Scientist: The target is the IrrE N-terminal-like domain-containing protein: MTTKSIISAALKLRREYGNIYNLIRDKGIILKYVDLDSSIRGLSVDNVIFINSSISSFEKEFVIAHEVGHYEFHDDSIRQFSKIEAFKGSREETQANLFATIFLQAKYKDCDNNDEIQKIINYVWCNYLNFK

The starting antibody Fv, numbered sequentially along each chain, is: VH: QVQLVQSGAEVKKPGSSVKVSCKASGGSFSDSIFHWVRQAPGQGLEYLGYIFPFVGFSNYNEKFKGRVTITADKSTSTAYMELSSLRSEDTAVYYCARHDLLSSRGSLEYWGQGTMVTVSS VL: DVVMTQSPLSLPVTLGQPASISCRSSQSLVRNGLTISLYWFQQRPGQSPRRLIYKVSNRDSGVPDRFSGSGSGTDFTLKISRVEAEDVGVYYCMQSSQGIRTFGQGTKLEIK

Predicted starting complex, target first:
Amino acid sequence: MTTKSIISAALKLRREYGNIYNLIRDKGIILKYVDLDSSIRGLSVDNVIFINSSISSFEKEFVIAHEVGHYEFHDDSIRQFSKIEAFKGSREETQANLFATIFLQAKYKDCDNNDEIQKIINYVWCNYLNFK
Amino acid sequence: QVQLVQSGAEVKKPGSSVKVSCKASGGSFSDSIFHWVRQAPGQGLEYLGYIFPFVGFSNYNEKFKGRVTITADKSTSTAYMELSSLRSEDTAVYYCARHDLLSSRGSLEYWGQGTMVTVSS
Amino acid sequence: DVVMTQSPLSLPVTLGQPASISCRSSQSLVRNGLTISLYWFQQRPGQSPRRLIYKVSNRDSGVPDRFSGSGSGTDFTLKISRVEAEDVGVYYCMQSSQGIRTFGQGTKLEIK
């Protein structure tokens, strides 16, 4: 699965559904909020997305979109999004971050604070989207 | 090495309940999905549902919702399937199956030996 | 639920000859990400099922290369290039791409 194919699919899904909440509703994806270890943002199994109840409202949409990336491009293995793995994760984690960045139309921004999600978005731009 | 060992055969009367155990060894118990599948004599395979022990989440085939309960005990590395209000058509071999978080091979990777449940008056 | 329909349900084969089993789903198993969670299982007489093929075409460890899987959308095929005596049993397809996991009815492979 290539970077180009993930970008193309994310743009198509964005055009079809408009936002991530419409997508999860229309695809029959179940969203559950659970208490998880503070190092884990979310998990996905089958069509069920588990979001750590401790994550901020600001991070929530990106974490949901990341897990939707697993649903769309990865098999029915268990997937998790941890704070450490987000920057140096597997090929599958990187693909989920790329999907989330494109689907949400997230932009590169100078990151002056400890915004870990913005650092992930910036990493995607610098490494996969040829943006400097 | 992953192994799944199930409890022994059971004979039950209609209207009663049965609880089948599936003891896992190898791998990480909580980082796996445990599935239950049954097979009536001379018939095909029928999926019942699963549990993800890490979050304690179970999901069921709607056909059995209300009669099936799937649970796990992390301290004994054992998954359980309980079927209530038993009928003669619930006579089957009940299998547990497993796949692990780190497996890229997907669902129902490892299977238990099966547990025969006979429902007769 | 997605209905999986296998054909044939009974498949007598001469040793050394090829065999082909069809599996059709009631709706497309393709997701927008091109991933299809379609599996094949073998159940030998008196044994638990054993997974042969995962994700349409990937053989599990220890599965002979005479077994191959193919297909997309709604139509999937398991092929055995040269049937051997140990291949006797019932073969099931299963999907986990859409909704609850569902199995086909099974195909009983027998030696003529």

Colleague: All structures and binding outcomes here are computed estimates, not measurements.

Scientist: What happens with VH D31Y and VL S96G?

Colleague: They are predicted to be very helpful, and this candidate becomes the parent sequence. VH Asp31 has no stable contact, while tyrosine grazes target Gln80. VL Gly96 gives up serine's hydrogen bond to target Asp76, but the pose shifts: VL Lys55 gains a salt bridge to that aspartate, and VL Asn32 adds contacts with target Glu72 and Phe73. The new seating may explain the gain, though neither swap is isolated.

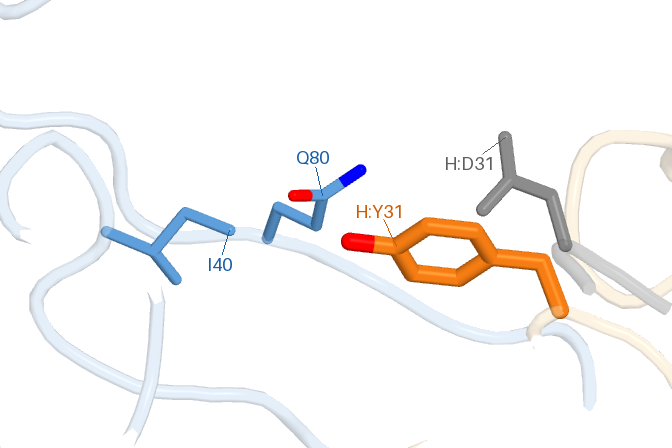
VH D31Y near target Ile40 and Gln80, with the old side chain gray, the new one orange and target residues blue. Each close-up shows one of several predicted models, with close polar atoms joined by dashes; the text follows the consensus of the predictions, so the two can differ.

Scientist: What about VH L101A/S104P?

Colleague: That is predicted to be harmful. VH Leu101 rests against target Val45 and Ile78. Alanine keeps the isoleucine contact and bonds to its backbone, but no longer reaches the valine. VH Pro104, like serine, only brushes target Ser77, so lost hydrophobic contact is a plausible cause.

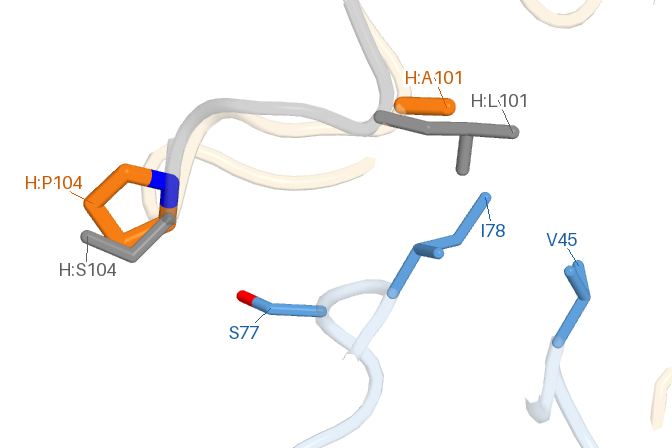
VH L101A/S104P beside target Val45, Ser77 and Ile78.

Scientist: And VH L101V with VL N32E?

Colleague: Very harmful, by prediction, and the complex cannot be placed reliably. In the parent sequence, VL Asn32 hydrogen-bonds to target Glu72, so a glutamate there might be repelled. Valine also shortens the VH side chain lying on target Val45 and Ile78. Either could matter.

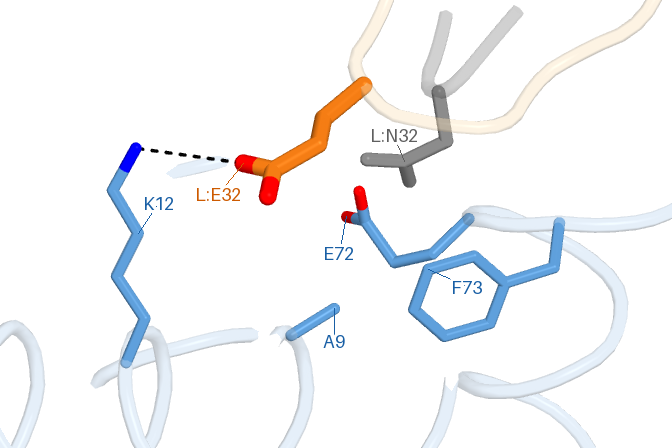
VL N32E with target Glu72 and Phe73.

Scientist: How does VH F54L with VL N32S/L34R fare?

Colleague: This candidate is predicted to be very harmful. The pose moves, and VH Leu54 only skims target Leu43, where phenylalanine packs. VL Ser32 stays against target Glu72 and Phe73 but lacks asparagine's hydrogen bonds, while VL Arg34 loses leucine's contact with that phenylalanine. New packing elsewhere apparently cannot compensate.

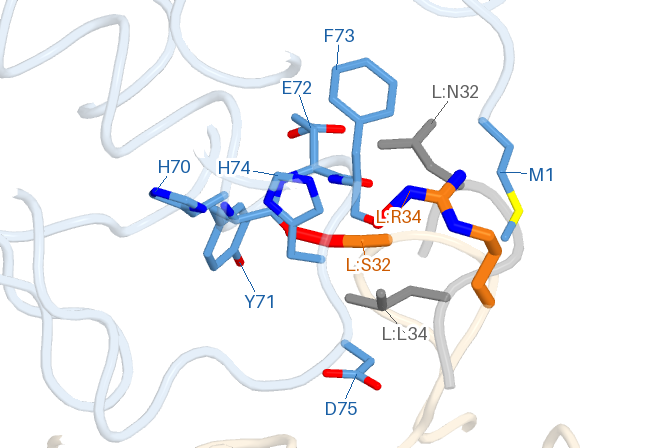
VL N32S/L34R near target Met1, Glu72 and Phe73.

Scientist: Suppose it is just VH F54L and VL L34R?

Colleague: The prediction is again very harmful, now without a dependable pose. Keeping VL Asn32 therefore does not rescue these swaps. Disturbed hydrophobic contact with target Leu43, Phe73 or both may be responsible.

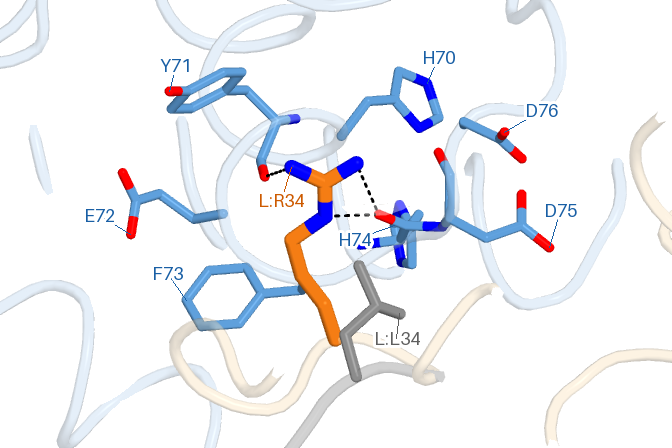
VL L34R beside the target stretch from His70 to Asp76.

Scientist: What does VL N32R/G99H do?

Colleague: It is predicted to be harmful. VL Arg32 touches target Phe73 but loses the hydrogen bonds to target Glu72. VL His99 reaches target Asp46 more fully than glycine, yet the pose shifts and VL Arg31 loses its bond to the backbone of target Tyr71. A long side chain at VL 32 may fit this polar site poorly.

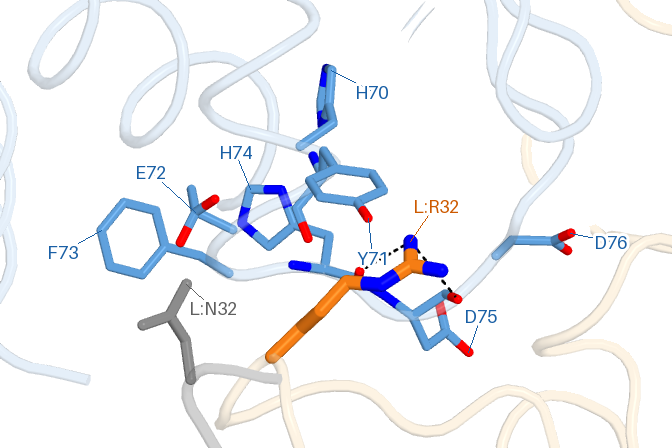
VL N32R with target Tyr71, Glu72 and Phe73.

Scientist: And VH V55Y/F57I?

Colleague: These are predicted to be harmless, with no clear gain, so the parent sequence stays. VH Tyr55 adds target Lys32 and Val34 to valine's contact with target Phe50. VH Ile57 keeps target Val48 and Phe50 but loses that lysine. The larger residue may offset the smaller, although the pose also shifts and trades contacts elsewhere.

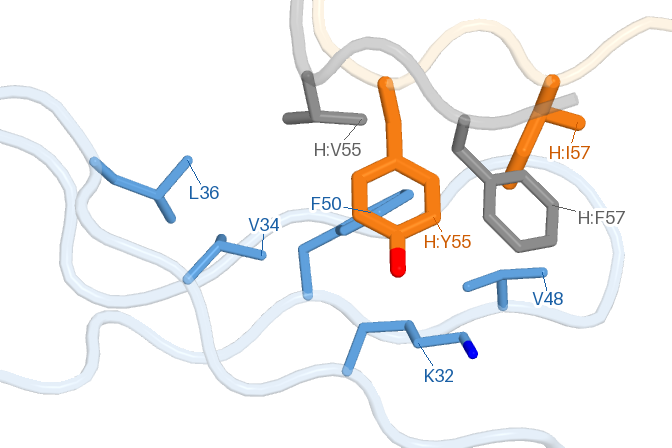
VH V55Y/F57I against target Lys32, Val34, Val48 and Phe50.

Scientist: What comes of VL S37W/S97V?

Colleague: The pair is predicted to be helpful and enters the parent sequence. VL Ser37 hardly reaches target Asp76, whereas tryptophan lies against both target Asp75 and Asp76. VL Val97 adds only a glancing touch on target Tyr71. Elsewhere, VH Tyr50 gains contacts with target Asp46 and Asn47, while VH Phe54 leaves target Leu43. The broad indole covering the target loop seems the likelier contributor, but the swaps come together.

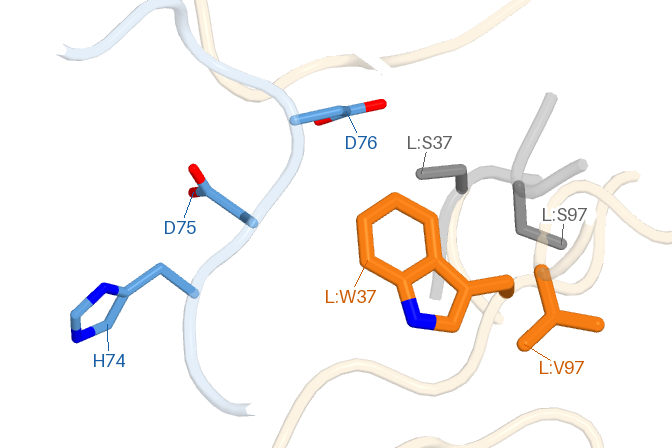
VL S37W/S97V with target His74, Asp75 and Asp76.

Scientist: From there, what about VH F57V with VL V97L?

Colleague: It is predicted to be very harmful, leaving no trustworthy pose. VH Phe57 spans target Ile30, Lys32, Val48 and Phe50, a strand surface that valine is probably too small to cover. Unlike the earlier isoleucine, it has no tyrosine at VH 55 to assist it. VL Val97 makes little contact, but its swap could also contribute.

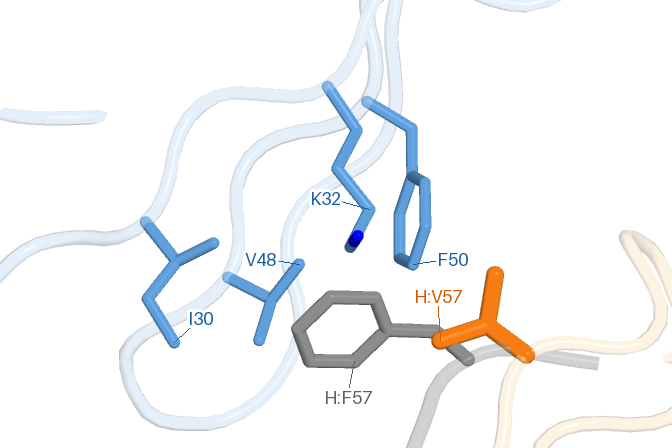
VH F57V facing target Ile30, Lys32, Val48 and Phe50.

Scientist: How about VH L101S with VL N32G?

Colleague: Predictions rate that very harmful. Both positions retain backbone hydrogen bonds, but VH Ser101 loses leucine's packing on target Val45 and Ile78, and VL Gly32 loses asparagine's on target Glu72 and Phe73. This suggests that backbone bonds need the support of fitting side chains.

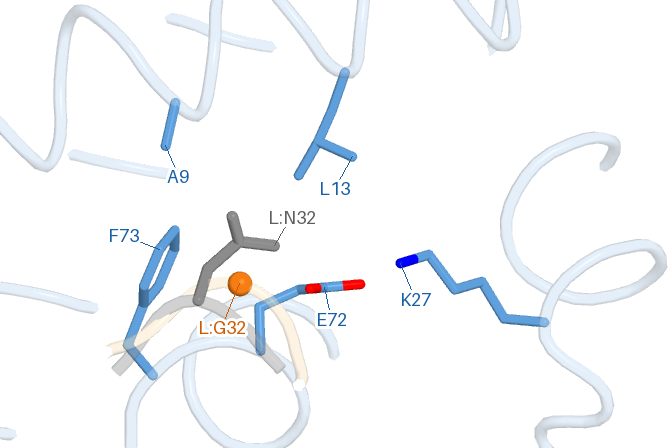
VL N32G near target Leu13, Glu72 and Phe73.

Scientist: And VL R31V/K55N?

Colleague: Those swaps are predicted to be very harmful, and the binding geometry is uncertain. In the parent sequence, VL Arg31 bonds to the backbone of target Tyr71 and lies against target Glu72, while VL Lys55 pairs with target Asp76. Removing both positive charges probably suits this acidic stretch badly.

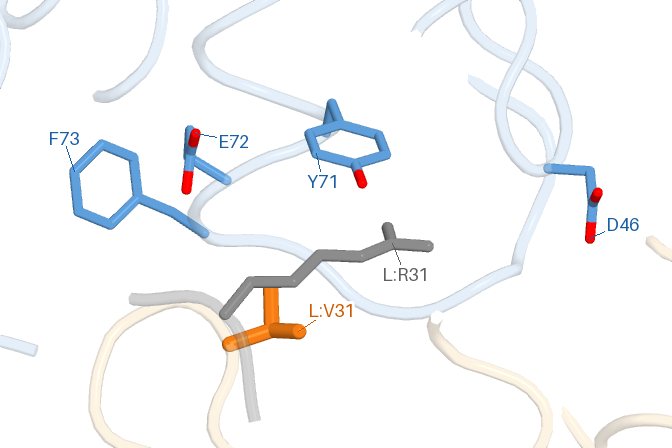
VL R31V, laid onto the parent sequence's pose, with target Asp46, Tyr71 and Glu72.

Scientist: What of VH L101V/S104N with VL T35D?

Colleague: A very harmful effect is predicted, with no reliable pose to inspect. VH Ser104 and VL Thr35 both sit at the edge of target Asp75, so VL Asp35 could bring like charges together. Valine at VH 101 may also fall short of leucine's reach across target Val45 and Ile78.

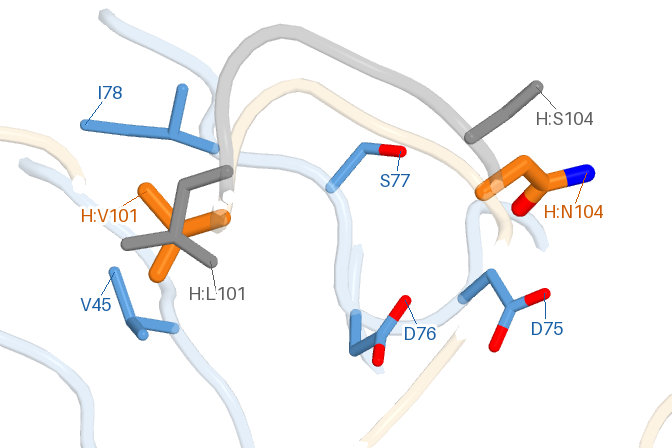
VH L101V/S104N with target Val45 and Asp75 through Ile78.

Scientist: How does VH Y31F/S104Y turn out?

Colleague: It is predicted to be very harmful, and the local contacts do not explain why. VH Phe31 meets target Ile78 as tyrosine does, and VH Tyr104 remains as peripheral as serine. Elsewhere, VH Tyr50 and His99 lose hydrogen bonds to target Asp46 and Asp76, respectively, so the effect may be indirect.

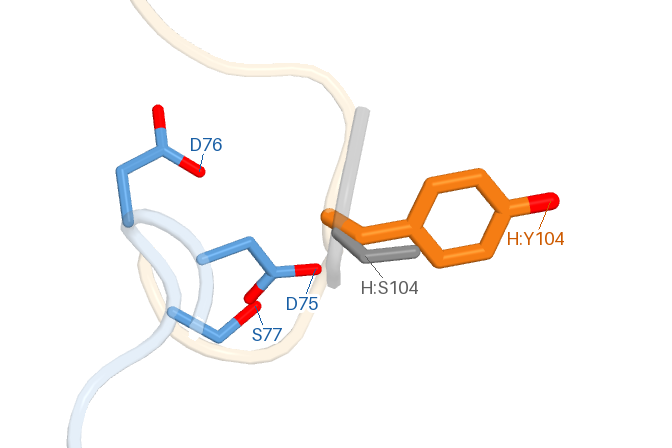
VH S104Y beside target Asp75, Asp76 and Ser77.

Scientist: And VH S58T with VL W37Y/V97I?

Colleague: Harmful, according to the prediction. VL Tyr37 keeps tryptophan's contact with target Asp76 but not with target Asp75, and VH His99 loses its hold on target Asp76. VH 58 still has no stable contact and VL 97 still only grazes target Tyr71, so the smaller ring is a reasonable suspect.

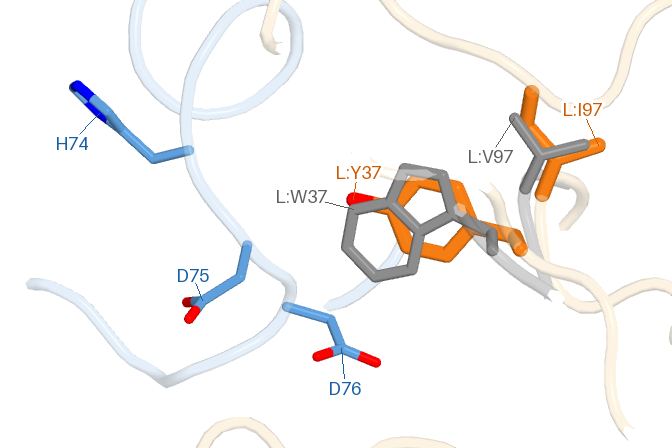
VL W37Y/V97I with target His74, Asp75 and Asp76.

Scientist: What about VH I33T with VL T35I/G96S?

Colleague: That combination is predicted to be helpful and is carried forward. VL Thr35 scarcely meets target Asp75, whereas isoleucine settles against target His74 and Asp75. VH Thr33 loosens isoleucine's contact with target Val45, and VL Ser96, like the glycine it replaces, has no lasting contact. Added packing at VL 35 may explain the gain, though no candidate isolates it.

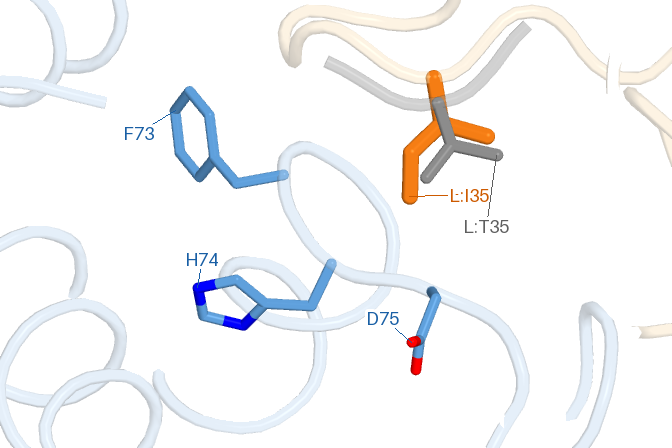
VL T35I beside target Phe73, His74 and Asp75.

Scientist: Which candidate ranks highest overall?

Colleague: That one, with a confidently modelled interface and far better predicted binding than the start. It carries VH D31Y/I33T and VL T35I/S37W/S97V, with VL 96 back to serine: VH: QVQLVQSGAEVKKPGSSVKVSCKASGGSFSYSTFHWVRQAPGQGLEYLGYIFPFVGFSNYNEKFKGRVTITADKSTSTAYMELSSLRSEDTAVYYCARHDLLSSRGSLEYWGQGTMVTVSS VL: DVVMTQSPLSLPVTLGQPASISCRSSQSLVRNGLIIWLYWFQQRPGQSPRRLIYKVSNRDSGVPDRFSGSGSGTDFTLKISRVEAEDVGVYYCMQSVQGIRTFGQGTKLEIK

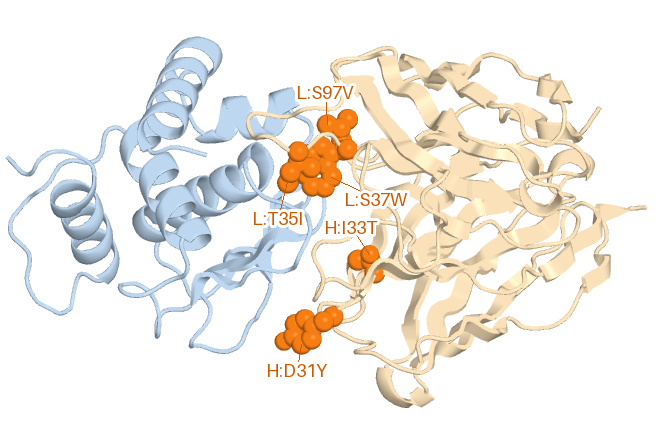
The final complex, with the target pale blue, the binder pale orange and side chains that differ from the start as orange spheres.

Scientist: So what does this target want from a binder?

Colleague: The predictions favor substantial hydrophobic side chains over its strands and nearby loop: VH Phe52 and Phe57 around target Phe50, VH Phe54 on target Leu43, and VH Leu101 across target Val45 and Ile78. They favor hydrogen bonding from VL Arg31 and Asn32 to target Tyr71 and Glu72, and positive partners for target Asp76 and Asp46, supplied by VL Lys55 and Arg101. Bulky VL Ile35 and Trp37 cover the target loop from His74 to Asp76.

They disfavor candidates that shrink VH Leu101, replace VL Asn32, reduce VH Phe57 without compensation, or remove positive charge or add negative charge near the acidic stretch. Because every candidate combines swaps, these preferences for individual positions remain inferences.